Side-chain swaps in a minibinder against complement C1q tumor necrosis factor-related protein 2

The starting design is a 94-residue minibinder that lays its five strands against complement C1q tumor necrosis factor-related protein 2 from Aspidochirotida. Every structure and binding effect here is computed, not measured.

Target sequence: MSVMGLFGNRKVHFSVAMTGKLEGRETSQPIRFDKVFSREPEELFSVEEKSSEFVCPRPGAYYFTFSIRADQGKSASVQLVKNQTPQVMNFVDLNDNNTGVSTQTVILDLQAGDKVWLRLDGGLDYGLRSHPLSPMITFTGISL

Starting design: MKVEEFVNLIKSMDVEIPEGALYAKSGSSSLYHLRKKNSPKDETLEAEFREKDGKYKVILRKKENGKVIERLEAEISKEEYEEIEKVAKDVAGL

Backbone model:
Amino acid sequence: MSVMGLFGNRKVHFSVAMTGKLEGRETSQPIRFDKVFSREPEELFSVEEKSSEFVCPRPGAYYFTFSIRADQGKSASVQLVKNQTPQVMNFVDLNDNNTGVSTQTVILDLQAGDKVWLRLDGGLDYGLRSHPLSPMITFTGISL
Amino acid sequence: MKVEEFVNLIKSMDVEIPEGALYAKSGSSSLYHLRKKNSPKDETLEAEFREKDGKYKVILRKKENGKVIERLEAEISKEEYEEIEKVAKDVAGL
Repeated sequence: MSVMGLFGNRKVHFSVAMTGKLEGRETSQPIRFDKVFSREPEELFSVEEKSSEFVCPRPGAYYFTFSIRADQGKSASVQLVKNQTPQVMNFVDLNDNNTGVSTQTVILDLQAGDKVWLRLDGGLDYGLRSHPLSPMITFTGISL
Repeated sequence: MKVEEFVNLIKSMDVEIPEGALYAKSGSSSLYHLRKKNSPKDETLEAEFREKDGKYKVILRKKENGKVIERLEAEISKEEYEEIEKVAKDVAGL
């Protein structure tokens, strides 16, 4: 039995939020997070750099969930991206509903060094709006 | 004529099935994200279908490297809307 088998697969997690507003641009842009609800280890997500990505520390299955809310009078298309390839899309159309929060969840099999991140897709009619006391743009991941 | 322009743009995407297509729904609105395979400029097309109060709108956003380079938008008949969405579904492999 190897030493790694005795000390096992330590669980890691993060749960972070963007608390402000992100205006759509013609080009897609990463969603950067400025609030930490929880993380282990502490360096997993660095808020002083407004980190945009999770970097997988070891191979395994990982659970991700993310919530979005479109800006007033806007819609939003947000993709969860593994490295450079979108995996799932979270879409909110606020034609007549300015209060909607939409949540998507996925489990991904990852290798060490794989990056998982969120991007607001390109479009001037897209936009995100959160709130510092009640964050609505969230990103959470946990090792299974 | 307008339907033909929308259909032709959607069909211009040579999408690798199933990896090159994403689909999402928000209420009665649908969004297709179509990625052209083997595209040096990373060409993608978003096709958004909005239904509200008996009105039907289609929005297409063609992108290169994530930047919108062409946008078509029209309010159309229900029949035209369903025809265009059928093409989007076929291209997406749905």

The binder's L22 and L31 cover a hydrophobic patch formed by the target's P86, M89 and F91. Nearby target loops are acidic: binder R50 pairs with D93, and binder R61 and R71 with D125. At the edge, binder G66 and V68 make backbone hydrogen bonds to target S28 and E26. Each round alters the baseline, the best design so far, and every swap is in the binder.

1. Q: A24 only grazes target M89 and F91. Should we worry about A24M?
A: Yes, binding is predicted to worsen. Methionine rests against target M89, N90, F91 and Q104, but binder H33 loses M89. The added bulk may disturb a close fit.

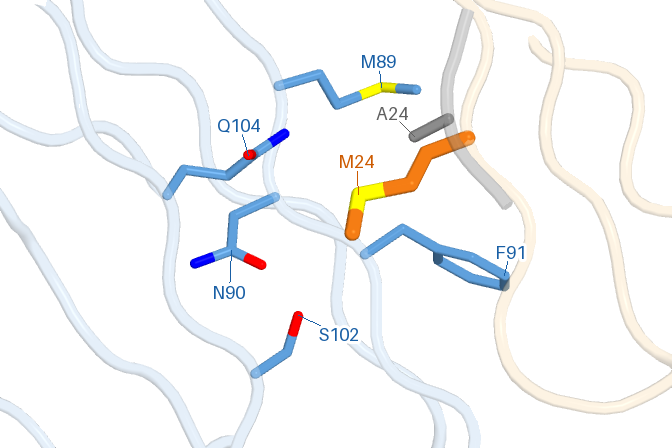
A24M beside target M89, N90, F91 and Q104, with the old side chain gray, the new one orange and target residues blue. These views use one predicted model apiece and draw its polar contacts as dashes; the discussion ignores those that don't recur across predictions.

2. Q: E46 hydrogen-bonds to target Y126 and sits near the like-charged D121. How would binding shift with E46Y?
A: It would likely weaken sharply. Tyrosine hydrogen-bonds to target Q79 and D121, yet binder K67 and V68 lose target E26. Accommodating the ring may pull that edge away.

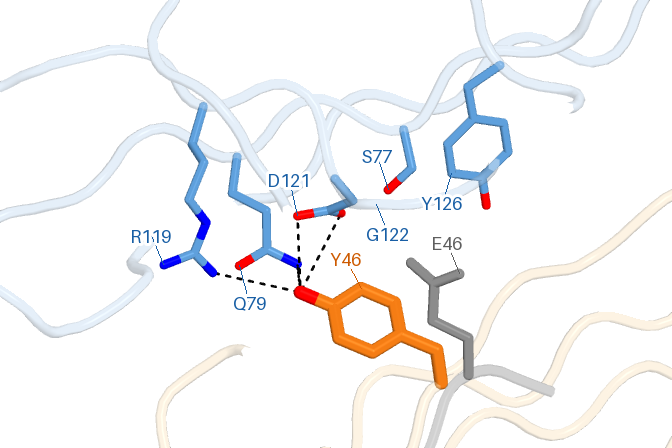
E46Y among target Q79, D121 and Y126.

3. Q: S29 touches target F91 and D93, K63 bonds to target G122, and G66 to target S28. Do S29H, K63R and G66H together make a weaker binder?
A: No, predicted binding is about the same, and the baseline stays. The hydrogen bonds persist and R63 gains a salt bridge to target D121, while H29 gives up serine's packing. Gains and losses may cancel.

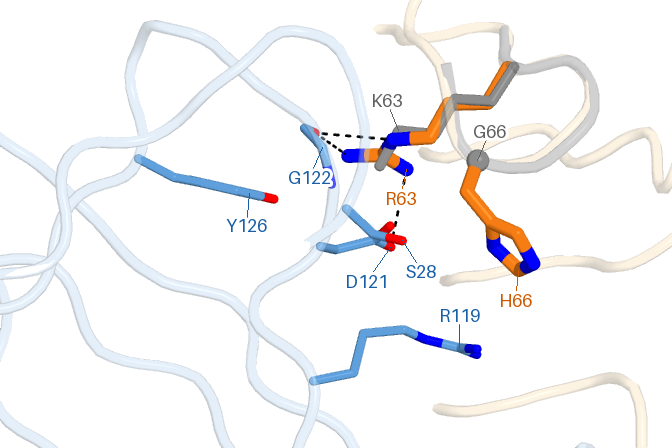
G66H and K63R near target S28, D121 and G122.

4. Q: L31 lies against target M89 and F91, while K63 and G66 hold target G122 and S28. Is combining L31F, K63T and G66L cause for concern?
A: Yes, predicted binding falls steeply. No reliable bound arrangement emerges, so we cannot read new contacts or blame one swap.

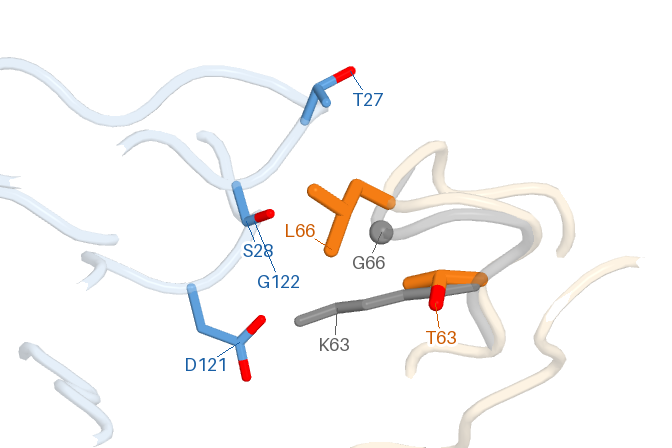
G66L and K63T, overlaid on the earlier design's pose, near target S28 and G122.

5. Q: E19, in a loop, has no lasting contact with the target. What would E19N do to binding?
A: It is predicted to strengthen it, and this becomes the baseline. Asparagine merely brushes target P86 and Q87, while binder L22, A24 and H33 gain contacts with target Q79, F91 and D121, respectively. Shedding negative charge may help against this acidic site, though the local contacts explain little.

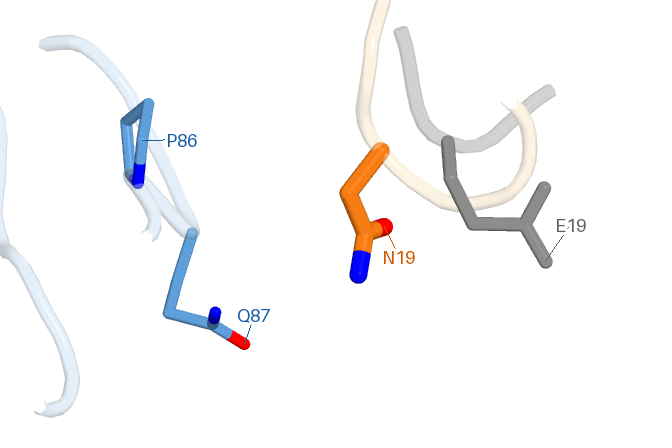
E19N beside target P86 and Q87.

6. Q: A24 now rests on target F91. Does A24S weaken binding?
A: Yes, in the prediction. Serine touches target M89 and bonds to the F91 backbone, but binder H33 and K63 lose their links to target D121. As with methionine, anything larger than alanine seems to fit poorly.

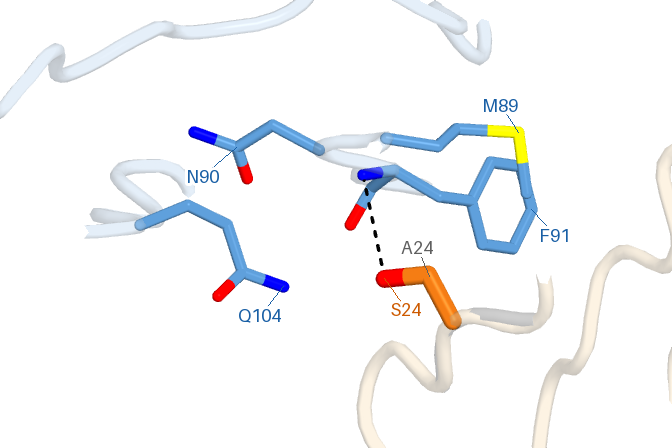
A24S facing target M89 and F91.

7. Q: V68 holds target E26 backbone to backbone. Should V68L worry us?
A: Yes, binding is expected to decline. Leucine keeps that bond and leans on E26, but binder K67 loses E26 and H33 loses target D121. The longer side chain may displace a contact instead of adding one.

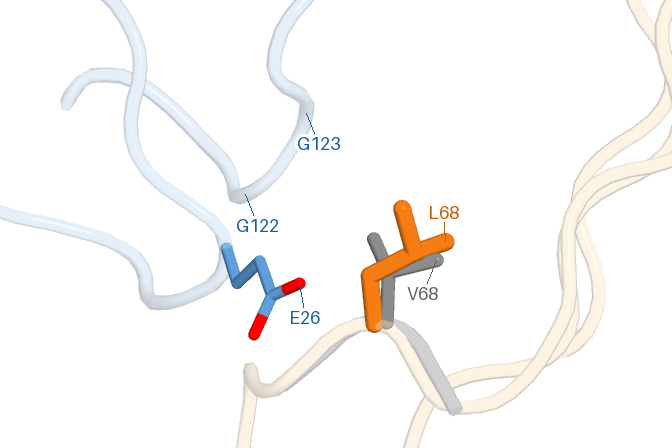
V68L near target E26, G122 and G123.

8. Q: S26 nestles against target F91 and V92 and bonds to the D93 backbone. How would binding respond to S26K?
A: It would likely weaken. Lysine reaches target V92 and S102 but forfeits the hydrogen bond, which a short hydroxyl side chain seems better placed to make.

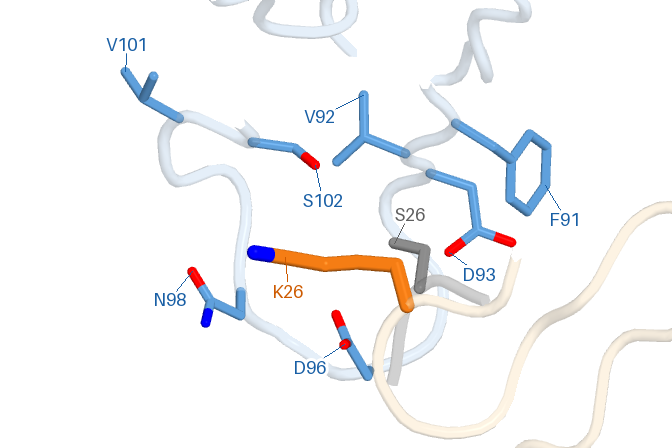
S26K among target F91, V92, D93 and S102.

9. Q: A24 and L31 meet target F91, L31 also meets M89, and R50 pairs with target D93. Do A24L, L31W and R50L make a weaker binder?
A: Yes, a far weaker one by prediction, with no dependable placement on the target. Crowding and removal of the salt bridge are both plausible causes, but this round cannot separate them.

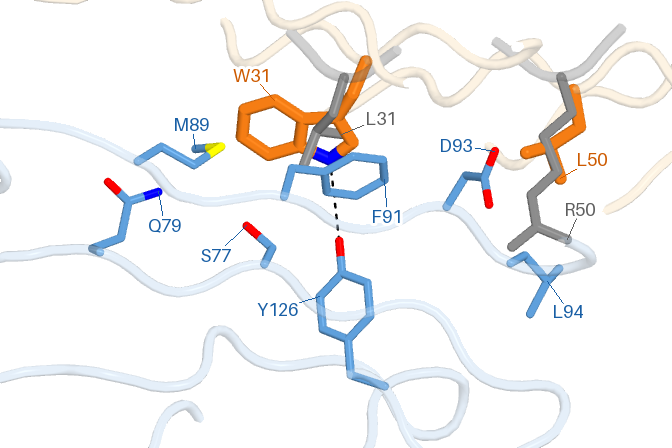
L31W and R50L with target M89, F91 and D93.

10. Q: A24 touches target F91, E46 bonds to target Y126, and K63 engages target D121 and G122. Need we worry about A24G, E46Q and K63L together?
A: No, they should enhance binding, and all three join the baseline. Q46 hydrogen-bonds to target D121 and Y126, while G24 and L63 only skim the target. Relief of repulsion at D121 and extra room beside F91 could both contribute, though neither is isolated.

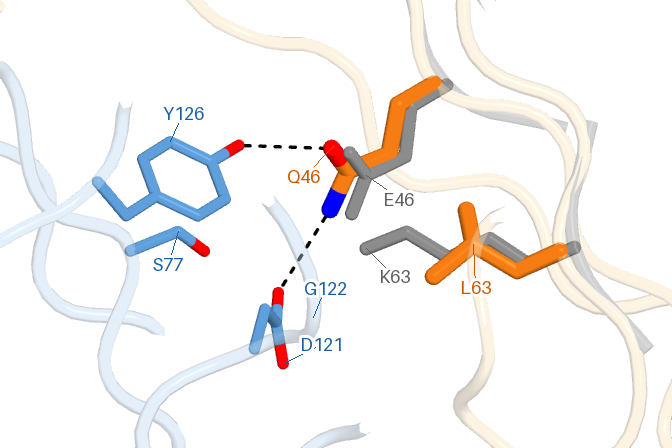
E46Q and K63L near target D121, G122 and Y126.

11. Q: I59 lies just within reach of target D125. How would binding shift with I59M?
A: It is predicted to weaken greatly. Methionine makes equally little contact, but binder H33 loses packing with target Q79, and Q46 and E48 lose bonds to target Y126 and S75. Branched isoleucine, well suited to strands, may brace the binding face.

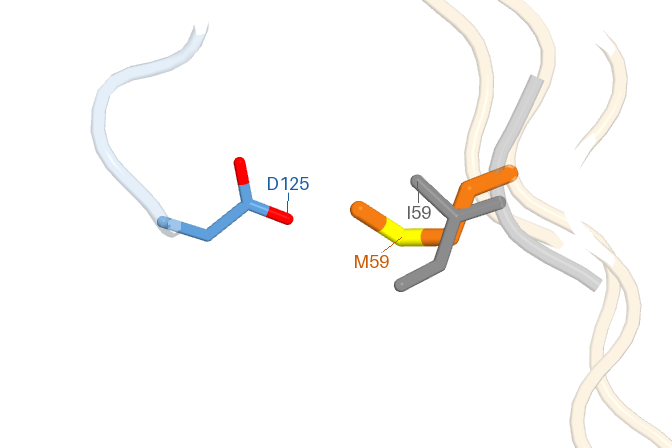
I59M beside target D125.

12. Q: L63 grazes target G122. Does L63A loosen binding?
A: No, computed binding hardly moves, and L63 stays. Alanine has no steady target contact, which suggests that leucine contributes little directly.

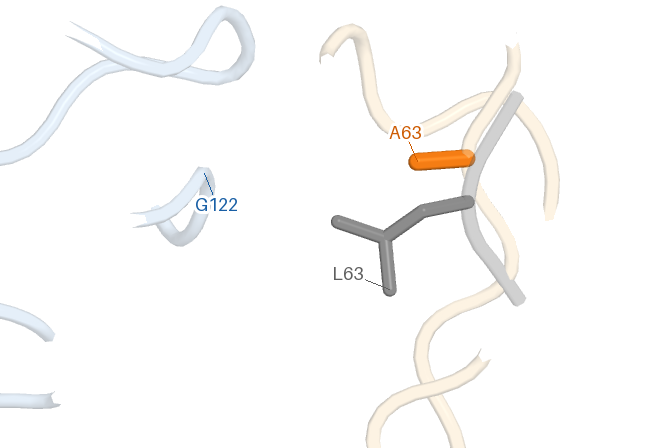
L63A near target G122.

13. Q: L31 still covers target M89 and F91. Is L31R a concern?
A: Yes, binding is predicted to worsen greatly. Arginine keeps both contacts, bonds to target S77 and Y126, and pairs with D121. However, binder Q46 loses its bonds to D121 and Y126, and H33 loses M89. Arginine probably steals partners while burying charge in a hydrophobic patch.

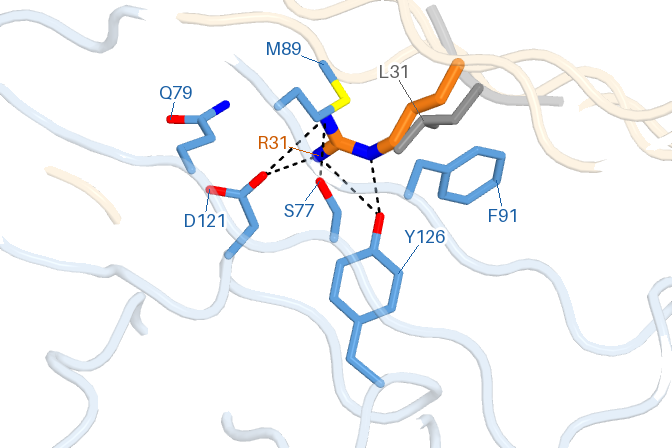
L31R among target S77, M89, F91, D121 and Y126.

14. Q: The binder's own S28, in a loop, hydrogen-bonds to target D96. How would S28R affect binding?
A: It would probably not shift, so serine stays. Arginine only brushes D96. Either the bonds matter little or charge attraction compensates for them.

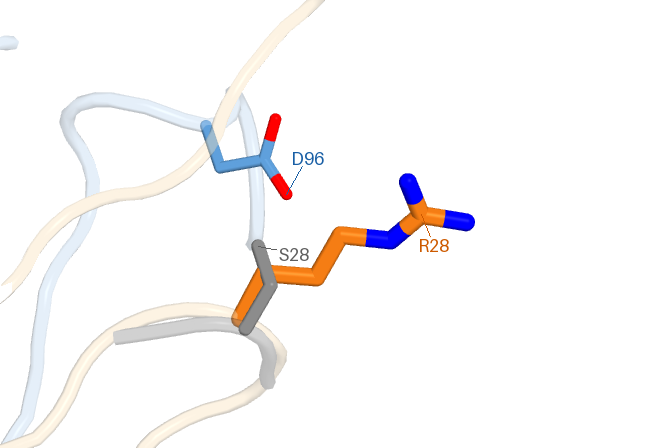
S28R beside target D96.

15. Q: E48 bonds to target S75, rests on F91 and lies near the like-charged D93. Does E48Q make a weaker binder?
A: No, a stronger one by prediction, and it becomes the baseline. Glutamine keeps F91 and hydrogen-bonds to D93, while binder Q46 gains target S77. An amide of nearly the same shape probably helps by removing repulsion.

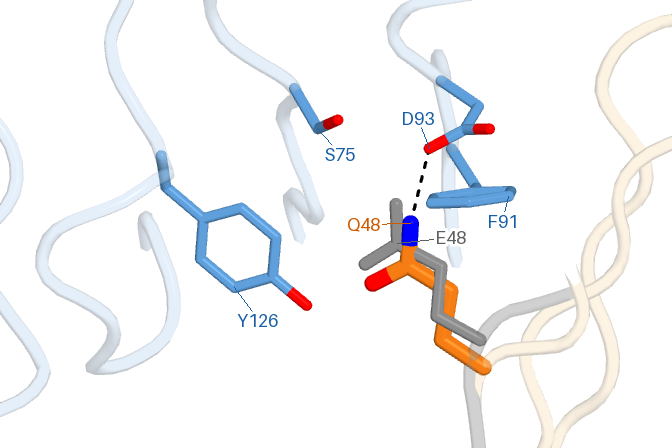
E48Q among target S75, F91 and D93.

16. Q: Q46 hydrogen-bonds to target S77, D121 and Y126. Should we be wary of Q46N?
A: No, it seems to leave predicted binding alone, and Q46 stays. The shorter amide scarcely reaches D121 and Y126, while binder H33 picks up D121. Being neutral and compact may matter more than those particular bonds.

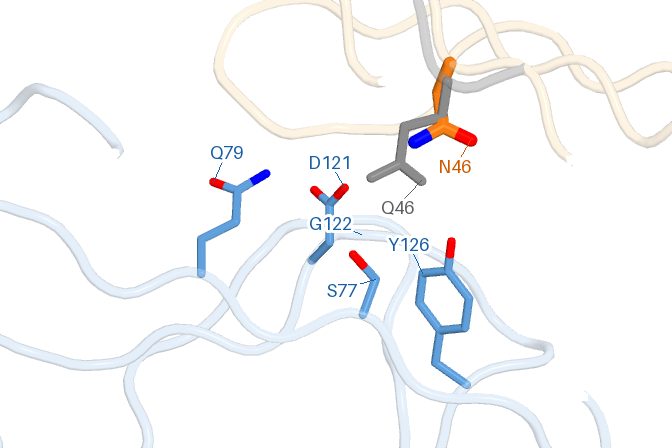
Q46N near target S77, D121 and Y126.

17. Q: Q48 rests on target F91 and bonds to D93. How would binding change with Q48L?
A: It is expected to hold steady, and Q48 stays. Leucine keeps F91 without the hydrogen bond, supporting the idea that losing the acid is what counts here.

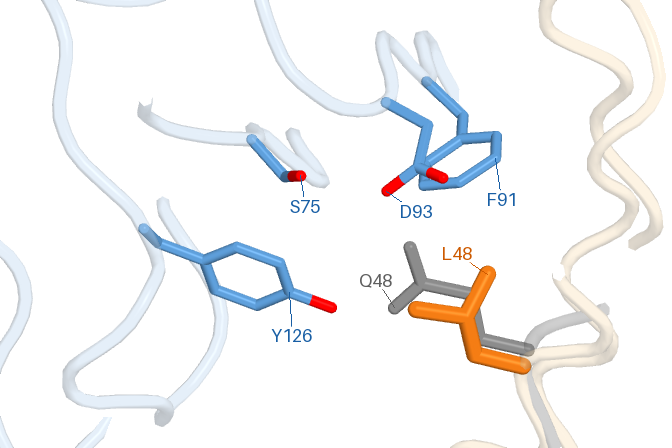
Q48L beside target F91 and D93.

18. Q: K86, on the binder's second helix, has no steady target contact. Does K86I weaken binding?
A: No, modelled binding is essentially unchanged, and K86 stays. Isoleucine also makes no lasting contact, so the position probably lies too far away to matter.

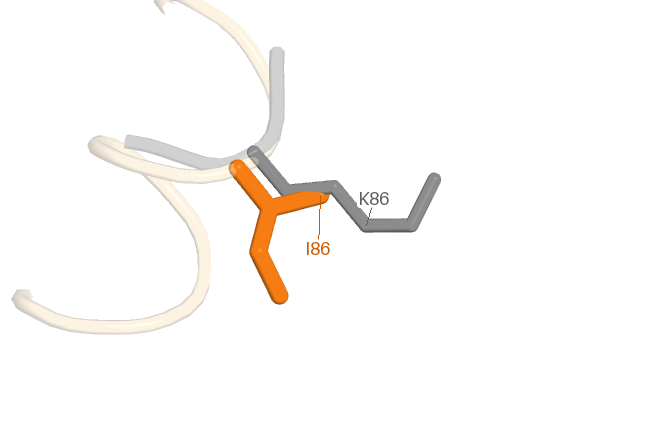
K86I, with no target residue close enough to draw.

The best design is the baseline from round 15, carrying E19N, A24G, E46Q, E48Q and K63L. It is predicted to bind far better than the start, and its interface is modelled with confidence.

Final design: MKVEEFVNLIKSMDVEIPNGALYGKSGSSSLYHLRKKNSPKDETLQAQFREKDGKYKVILRKLENGKVIERLEAEISKEEYEEIEKVAKDVAGL

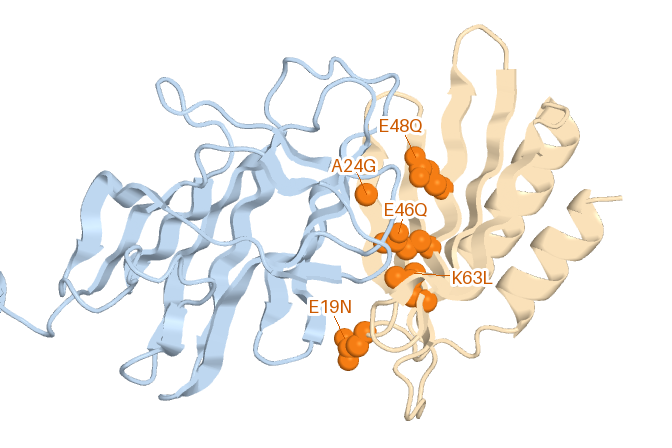
The final complex, with the target pale blue, the binder pale orange and side chains that differ from the start as orange spheres.

What does this target want from a binder? The predictions favor a design with leucines at 22 and 31 over the hydrophobic patch around target M89, glycine or alanine at 24, and serine at 26 to meet the backbone of target D93. They prefer neutral, moderately sized side chains near the target's acids: glutamine or asparagine at 46, and glutamine or leucine at 48. Asparagine also beats glutamate at 19. The best design keeps the salt bridges from its R50, R61 and R71 to target D93 and D125, the backbone bonds from its G66 and V68, and I59 as a likely support.

The predictions disfavor acids facing acids, extra bulk at 24 or 68, lysine at 26, arginine at 31, tyrosine at 46 and methionine at 59. Several of these swaps gain contacts of their own while other binder residues lose theirs, so judge each swap by the whole interface.